Mutating a nanobody against a Crp-like helix-turn-helix domain

The site on this target, a Crp-like helix-turn-helix domain protein from Hyphomicrobiales, poses a mixed chemical problem. Its helices present aromatic and aliphatic side chains beside an arginine, while an adjoining loop and strand offer acidic groups and backbone that can form hydrogen bonds. A binder has to cover the greasy surface without leaving buried polar groups unpaired. All structures and binding effects here are computed predictions, not experimental findings.

Target sequence: MHIHERLARWLLMSHDRVDGDEIILTHDFIALMLGVRRPSITTGLHLLEGKKLVRSERGRITIRDRRGLEDFAGEAYGKPEEEYSQLFGPQN

Starting nanobody: EVQLVESGGGLVQPGGSLRLSCAASGFTSSIKLAAWFRQAPGKEREFVAESWRGGPPRYGASVVGRFTMSRDDSKNTVYLQMNSLRAEDTAVYYCAALVLRGGYAVADYWGQGTLVTVSS

Structure prediction before any mutation:
């Protein structure tokens, strides 16, 4: 499972166990839980934000589109690097 | 205030076993997620184990098969049973928790750590 799919799935598991749509977490904590460096989480959250699935503020993540996040977790497992290059890669 | 206190660290021989405890005190709601991390000298903090309430534990690749995480929700305590210990397991072990506070999930609680030394 690729890192952005793992992030989406982890956020869904968190959402299942809390009241409401807000999760108070640092990027450092999520990075530790997923075994990656913090910039990978920041980039992943920006990707999800760009798809209007979450809103990511300092220390606060809001689930905006639960169904879309579920679909992303299933869709992204095959090609996260390619998707990143298309969305966030260098622009000439 | 929620406090997490790790205990059970110490010196142990390779191949030995040790059980760590993480006691949560101060309030109030149940722990929604408990986790263990470790930090060896000169290295970055490493994920060891997690347990969501109502779900099975998940382990880091370096400890799967040797470490077992469990919970006692009646005591608000989380355990890490470490078997077949190796020199590479030498580290300060930290627990962390996600709890509800004011209706929000907060995963900002860390213990001070307990030292595990695996040496002959």
């Amino acid at each position: 499972m690729h890192i952005h799919e793992r992030l989406a799935r982890w956020l869904l598991m968190s959402h299942d166990r809390v009241d409401g749509d807000e999760i108070i977490l640092t990027h450092d904590f999520i990075a530790l839980m997923l075994g990656v460096r913090r910039p990978s989480i920041t980039t992943g959250l920006h990707l999800l934000e760009g798809k209007k699935l979450v809103r990511s503020e300092r220390g606060r993540i809001t689930i905006r589109d639960r169904r879309g996040l579920e679909d992303f977790a299933g869709e992204a497992y095959g090609k996260p690097e390619e998707e990143y290059s298309q969305l966030f890669g260098p622009q000439n | 205030e929620v406090q997490l206190v790790e205990s059970g660290g110490g010196l142990v021989q390779p191949g030995g076993s040790l059980r760590l405890s993480c006691a949560a005190s101060g309030f109030t709601s149940s722990i929604k997620l408990a986790a263990w991390f470790r930090q060896a000298p000169g290295k970055e903090r490493e994920f060891v184990a997690e347990s969501w309430r109502g779900g099975p534990p998940r382990y880091g690749a370096s400890v799967v098969g040797r470490f077992t995480m469990s919970r006692d929700d009646s005591k608000n305590t989380v355990y890490l049973q470490m078997n077949s210990l190796r020199a590479e397991d030498t580290a300060v072990y930290y627990c962390a928790a996600l709890v509800l506070r004011g209706g929000y999930a907060v995963a900002d609680y860390w213990g001070q750590g307990t030292l595990v030394t695996v040496s002959s």

Numbering runs sequentially along each chain, without an antibody scheme. At the start, binder L33, A35, F37, F47 and E50 surround target M33, binder W52 lies against a helix, and CDR3 pairs with the backbone of target I24. Each trial mutates the reference, the best design so far, and is compared with it.

Trial 1 changes L to P at position 33 and V to I at position 106. Taken together, the mutations are predicted to disfavor binding. In the reference, binder L33 in CDR1 rests on target W10 and M33, and binder V106 in CDR3 on target I24. The variant cannot be placed reliably. Proline may distort CDR1, but the effects of the two mutations cannot be separated.

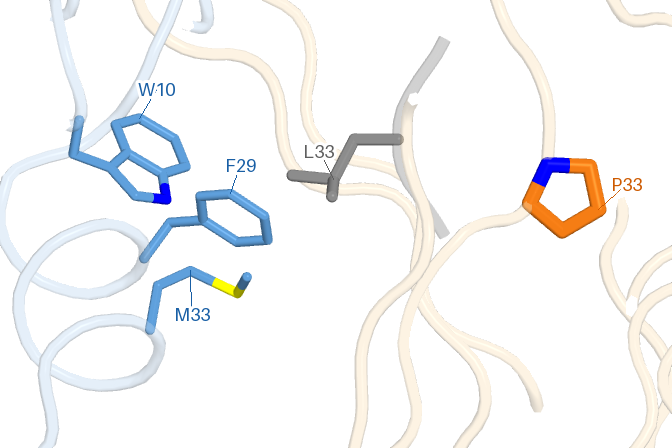
L to P at position 33 is overlaid on the reference pose near target W10, F29 and M33, with the old side chain gray, the new one orange and target residues blue. Dashes in these pictures mark polar contacts in a single prediction; the text follows the consensus of the predictions, so the two can differ.

Trial 2 changes W to D at position 52, in CDR2. The model says this weakens the interface. The tryptophan spans target W10, M13, S14 and R17, whereas the aspartate variant has no dependable pose. A small charged group presumably cannot replace a broad ring on this helix.

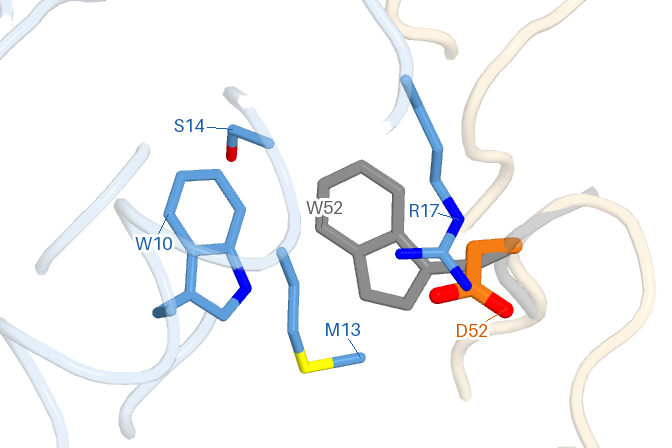
W to D at position 52 is overlaid on the reference pose beside target W10, M13, S14 and R17.

Trial 3 changes L to I at position 98, in CDR3. With this mutation, the reference is expected to be matched as a binder, and it stays. Leucine only grazes target V18 and L25, while isoleucine settles against W10, L25 and F29. The contacts do not explain why the added packing brings no gain.

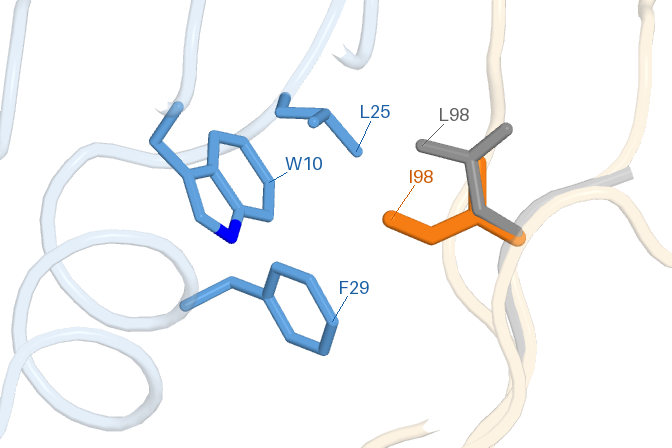
L to I at position 98 is shown in the variant's pose with target W10, L25 and F29.

Trial 4 changes W to V at position 52. The variant is predicted to bind far less avidly than the reference. No reliable pose emerges to replace the ring's contacts with target W10, M13, S14 and R17. Valine is nonpolar too, so size and shape seem to matter beyond greasiness alone.

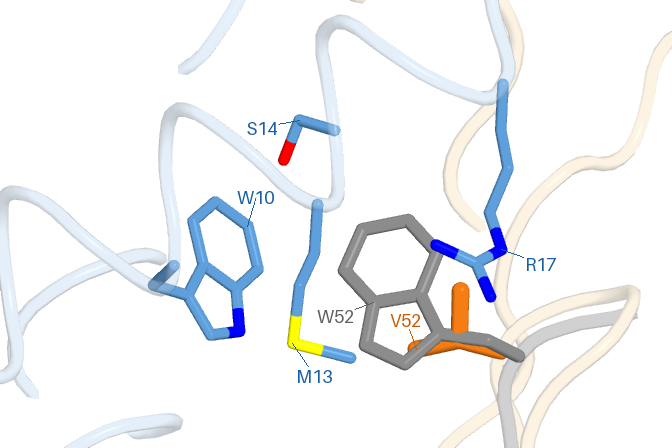
W to V at position 52 is overlaid on the reference pose beside target W10, M13, S14 and R17.

Trial 5 changes K to S at position 32 and R to D at position 53. Bearing both, the binder has about the same predicted strength, and neither is kept. Position 32 brushes target R17 before and after. Binder R53 hydrogen-bonds to R17 through its backbone, whereas D53 lies against it and forms a salt bridge. Binder G103 gains a backbone bond to target D19, and binder A107 leaves target F29. The cost of stripping water from the charges may cancel the salt bridge's benefit.

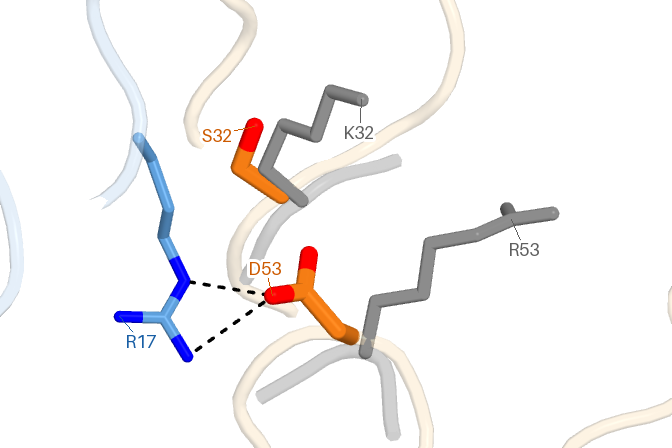
R to D at position 53 and K to S at position 32 are shown in the variant's pose with target R17.

Trial 6 changes A to V at position 96 and L to T at position 98. As a pair, they appear in the model to disfavor binding. Binder A96 lightly touches target F29, as binder L98 does target V18 and L25, and the variant's placement is uncertain. Either crowding at 96 or a hydroxyl among nonpolar groups at 98 could be responsible.

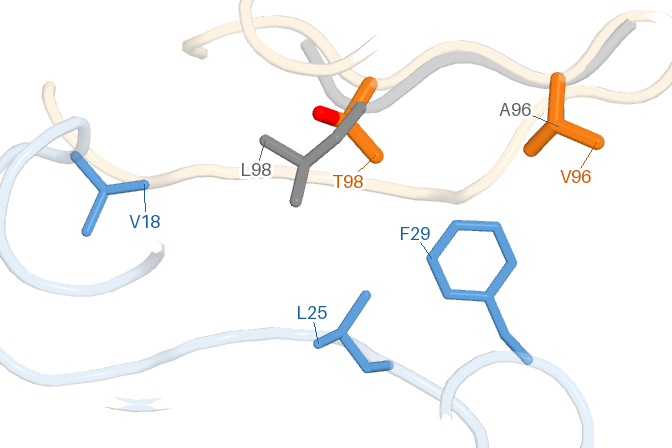
L to T at position 98 and A to V at position 96 are overlaid on the reference pose near target V18, L25 and F29.

Trial 7 changes K to V at position 32 and A to I at position 107. The model says the pair strengthens the interface, and it becomes the reference. Binder V32 presses on target R17, which lysine only skimmed. Binder A107 had a backbone bond to target I24 and lay against L25 and F29, but I107 just brushes I24 and L25. Binder R58 also loses its bond to target M33 and approaches the like-charged target R9. Given these losses, the contacts explain the gain poorly, and neither mutation can take sole credit.

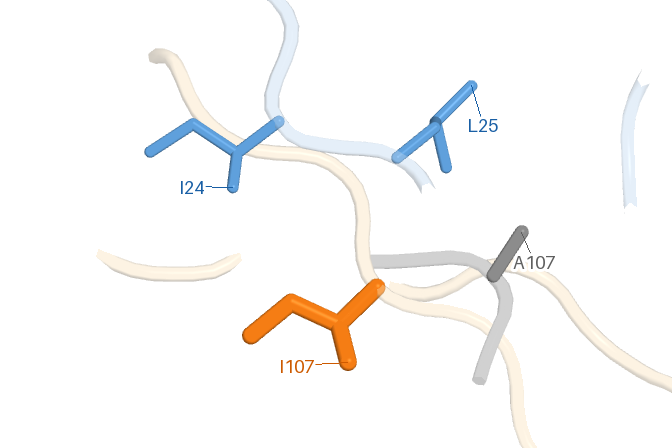
A to I at position 107 is shown in the variant's pose with target I24 and L25.

Trial 8 changes W to M at position 52. If this goes ahead, the reference is expected to remain the better binder. Methionine still reaches target W10, M13 and R17 but loses S14. New hydrogen bonds from binder E50 to target W10 and binder R58 to target M33 do not make up the difference. As with aspartate and valine, the rigid, flat ring seems to be missed.

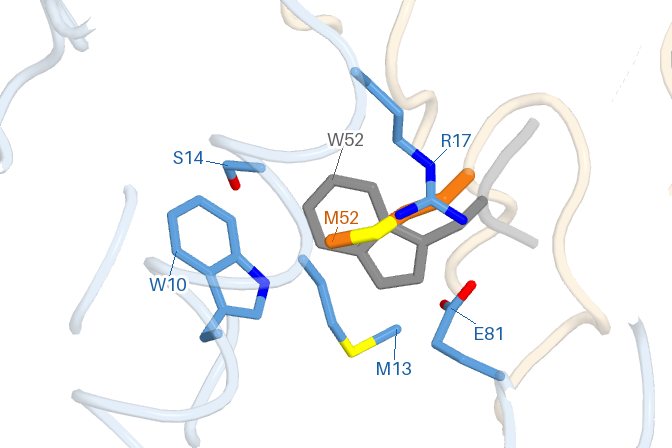
W to M at position 52 is shown with target W10, M13, S14 and R17.

Trial 9 changes G to P at position 103, in CDR3. The variant is predicted to bind about as well as the reference, which stays. Both residues make a backbone hydrogen bond with target D19, suggesting that the loop tolerates stiffening here. Elsewhere, binder L33 gains target W10 and F29, while binder F47 loses target M33.

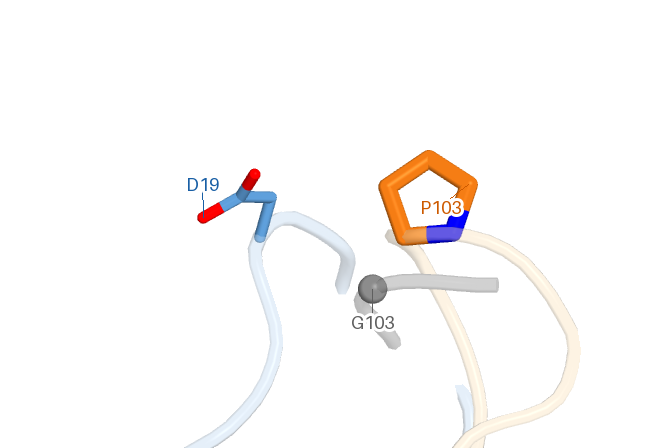
G to P at position 103 is shown with target D19.

Trial 10 changes A to D at position 105. Bearing this mutation, the nanobody is predicted to bind less strongly. Alanine sits at the edge of contact with target V18, E22 and I24, and aspartate retains only a light touch on I24. A carboxylate is plausibly unwelcome so near the acidic target E22.

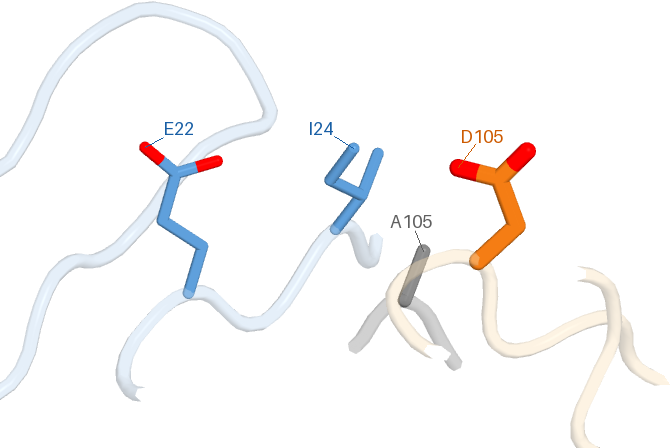
A to D at position 105 is shown with target E22 and I24.

Trial 11 changes L to A at position 33 and L to I at position 98. Taken together, they are computed to disfavor binding. Binder L33 rests on target M33, but A33 holds no lasting contact. Position 98 extends its reach from target L25 to W10 and F29 as well. Since I98 was neutral in the earlier reference, shortening residue 33 is the likelier cause.

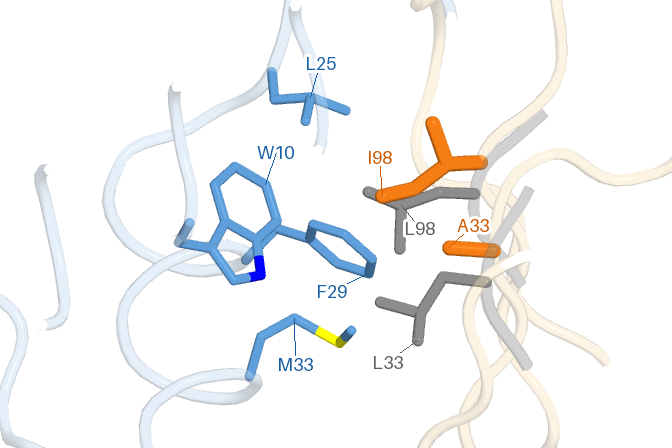
L to I at position 98 and L to A at position 33 are shown with target W10, L25, F29 and M33.

Trial 12 changes W to Q at position 52 and G to Y at position 54. The model says this greatly weakens the interface. In the reference, binder W52 covers its helix and binder G54 grazes target Y84, but the variant yields no trustworthy pose. Losing the ring fits the earlier results, although the bulky tyrosine may contribute.

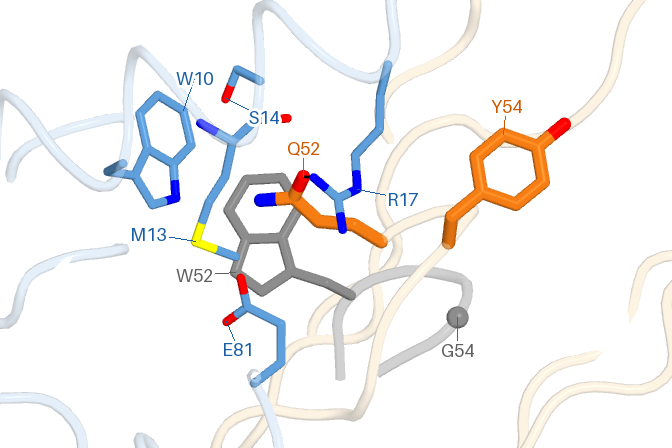
W to Q at position 52 and G to Y at position 54 are shown with target W10, M13, S14 and R17.

Trial 13 changes A to M at position 35. With this change, the reference is expected to stay the better binder. Alanine meets target M33, while methionine also reaches F29 and L32, and the pose shifts. Binder R45 gains a salt bridge to target D28, but binder F37 and F47 both lose target M33. The longer side chain probably crowds the pocket that holds it.

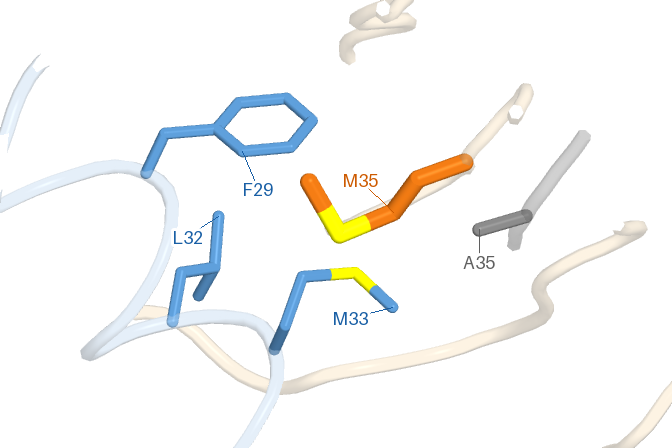
A to M at position 35 is shown with target F29, L32 and M33.

Trial 14 changes A to L at position 35 and E to P at position 50. This variant is predicted to bind far less avidly than the reference. Both original residues line the pocket for target M33, and their replacements cannot be located with confidence. Leucine may overfill the pocket, proline may disrupt the binder's strand, or both.

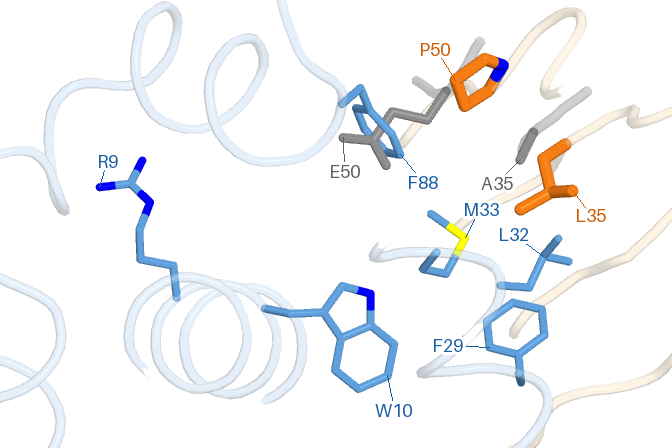
E to P at position 50 and A to L at position 35 are shown with target W10, F29, L32 and M33.

Trial 15 changes R to Y at position 58 and Y to A at position 104. Carrying both, the binder has essentially unchanged predicted strength, so the reference stands. Binder Y58 removes the like-charge approach to target R9 but finds no stable partner. Binder Y104 lay against target E22, whereas A104 only skims V18 and E22. The effects may cancel, or both side chains may matter little.

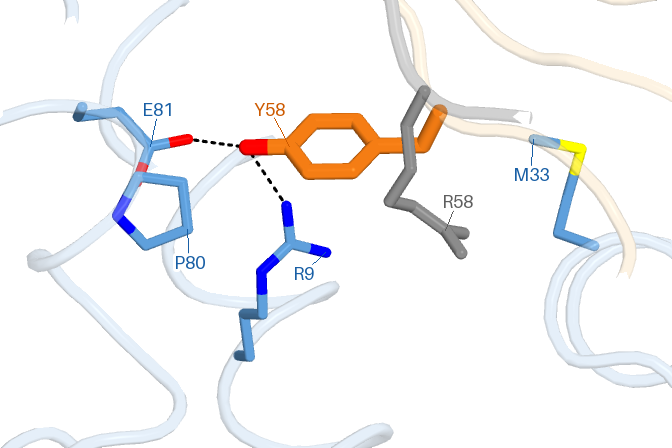
R to Y at position 58 is shown with target R9, M33, P80 and E81.

Trial 16 changes I to V at position 107. Taken on its own, it appears binding-neutral in the model and is not kept. Valine nestles against target I24, where isoleucine only brushes I24 and L25, and binder Y104 loses target E22. The position seems to accept either branched side chain.

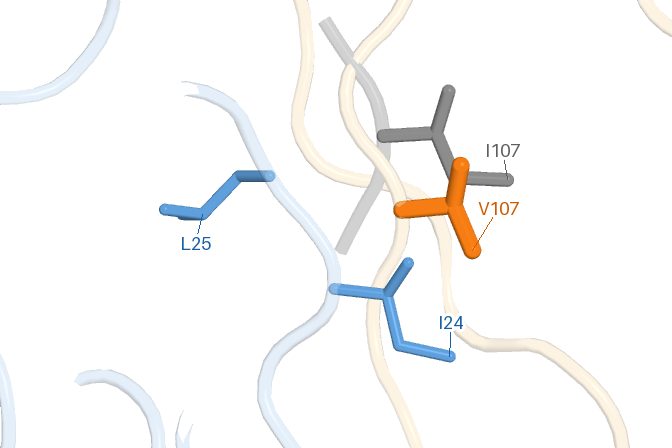
I to V at position 107 is shown with target I24 and L25.

Trial 17 changes E to I at position 50. The model says this weakens the interface. Isoleucine keeps glutamate's contact with target M33 and adds target W10, which binder L33 also gains. These contacts do not account for the decline, a reminder that extra nonpolar contact need not help.

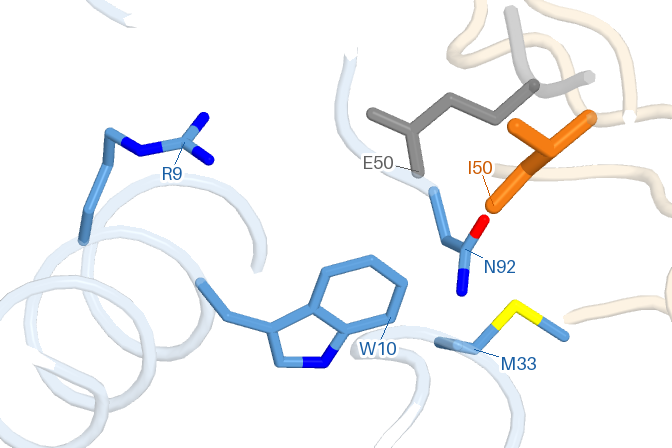
E to I at position 50 is shown with target R9, W10 and M33.

Trial 18 changes A to S at position 105 and D to L at position 108. With both in place, the reference is predicted to be far outperformed, and the variant replaces it. Binder S105 sits against target E22, which alanine scarcely reached. Binder D108 had no persistent contact, whereas L108 covers target L25 and F29 and pairs its backbone with I24, the role A107 played at the start. Binder R53 and R58 also gain hydrogen bonds to the backbones of target R17 and M33, respectively. Replacing a charge with leucine beside a greasy patch is an attractive explanation, but neither mutation is tested alone.

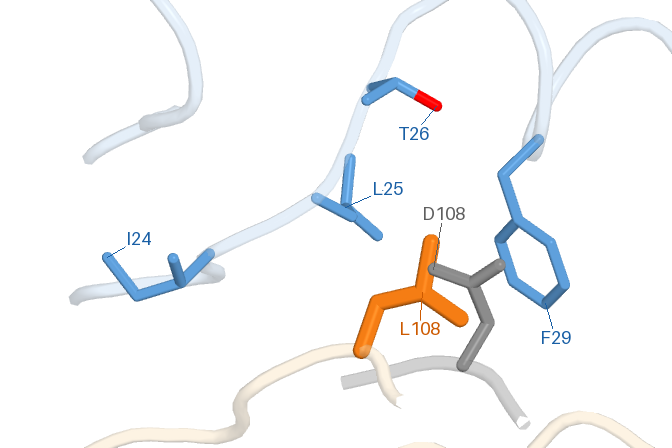
D to L at position 108 is shown with target I24, L25, T26 and F29.

Trial 19 changes V to A at position 106. The variant is expected to bind more avidly than the reference, and it is kept. Alanine gives up valine's packing against target V18 and I23 but retains the backbone bonds to E22 and I24. Binder L98 now meets target I23 and leaves F29, and binder R53 leans on target R17. The smaller side chain may let its neighbors settle more comfortably.

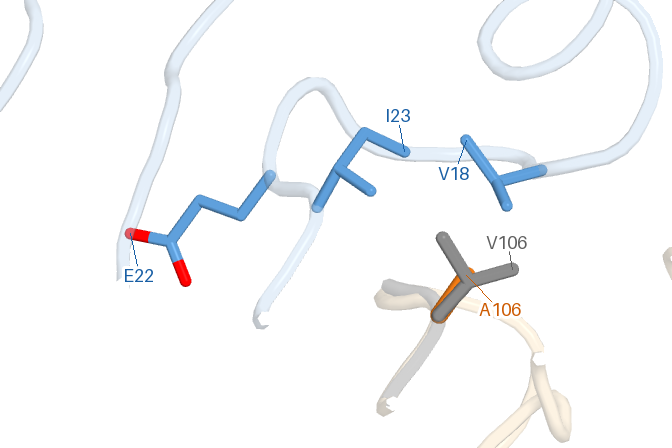
V to A at position 106 is shown with target V18, E22 and I23.

The best design overall comes from trial 19 and carries the new residues V32, S105, A106, I107 and L108. It is predicted to bind far better than the start, with a confidently modelled interface.

Final sequence: EVQLVESGGGLVQPGGSLRLSCAASGFTSSIVLAAWFRQAPGKEREFVAESWRGGPPRYGASVVGRFTMSRDDSKNTVYLQMNSLRAEDTAVYYCAALVLRGGYSAILYWGQGTLVTVSS

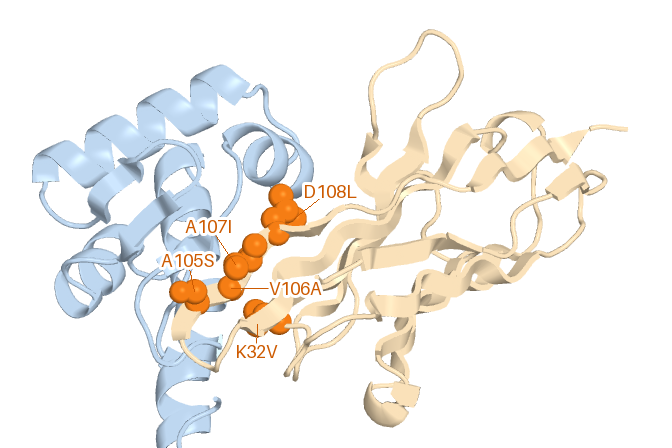
The final complex is shown with the target pale blue, the binder pale orange and the side chains that differ from the start as orange spheres.

Against this target, the predictions favor a broad aromatic at binder position 52, where tryptophan covers target W10, M13, S14 and R17 and every replacement tried fares worse. They favor a pocket for target M33 built from binder L33, a small A35, F37, F47 and E50, with binder W110 covering target F29 and L32. Along the target strand, they favor CDR3 backbone pairing with target E22 and I24, a small side chain at 106, and a nonpolar one at 108 over target L25 and F29. Binder L108 is supported only together with S105, as V32 is with I107, though valine serves equally at 107. They argue against shrinking residue 33, enlarging 35, putting isoleucine at 50 or placing an acid at 105, and prolines at 33 and 50 appear only in losing pairs.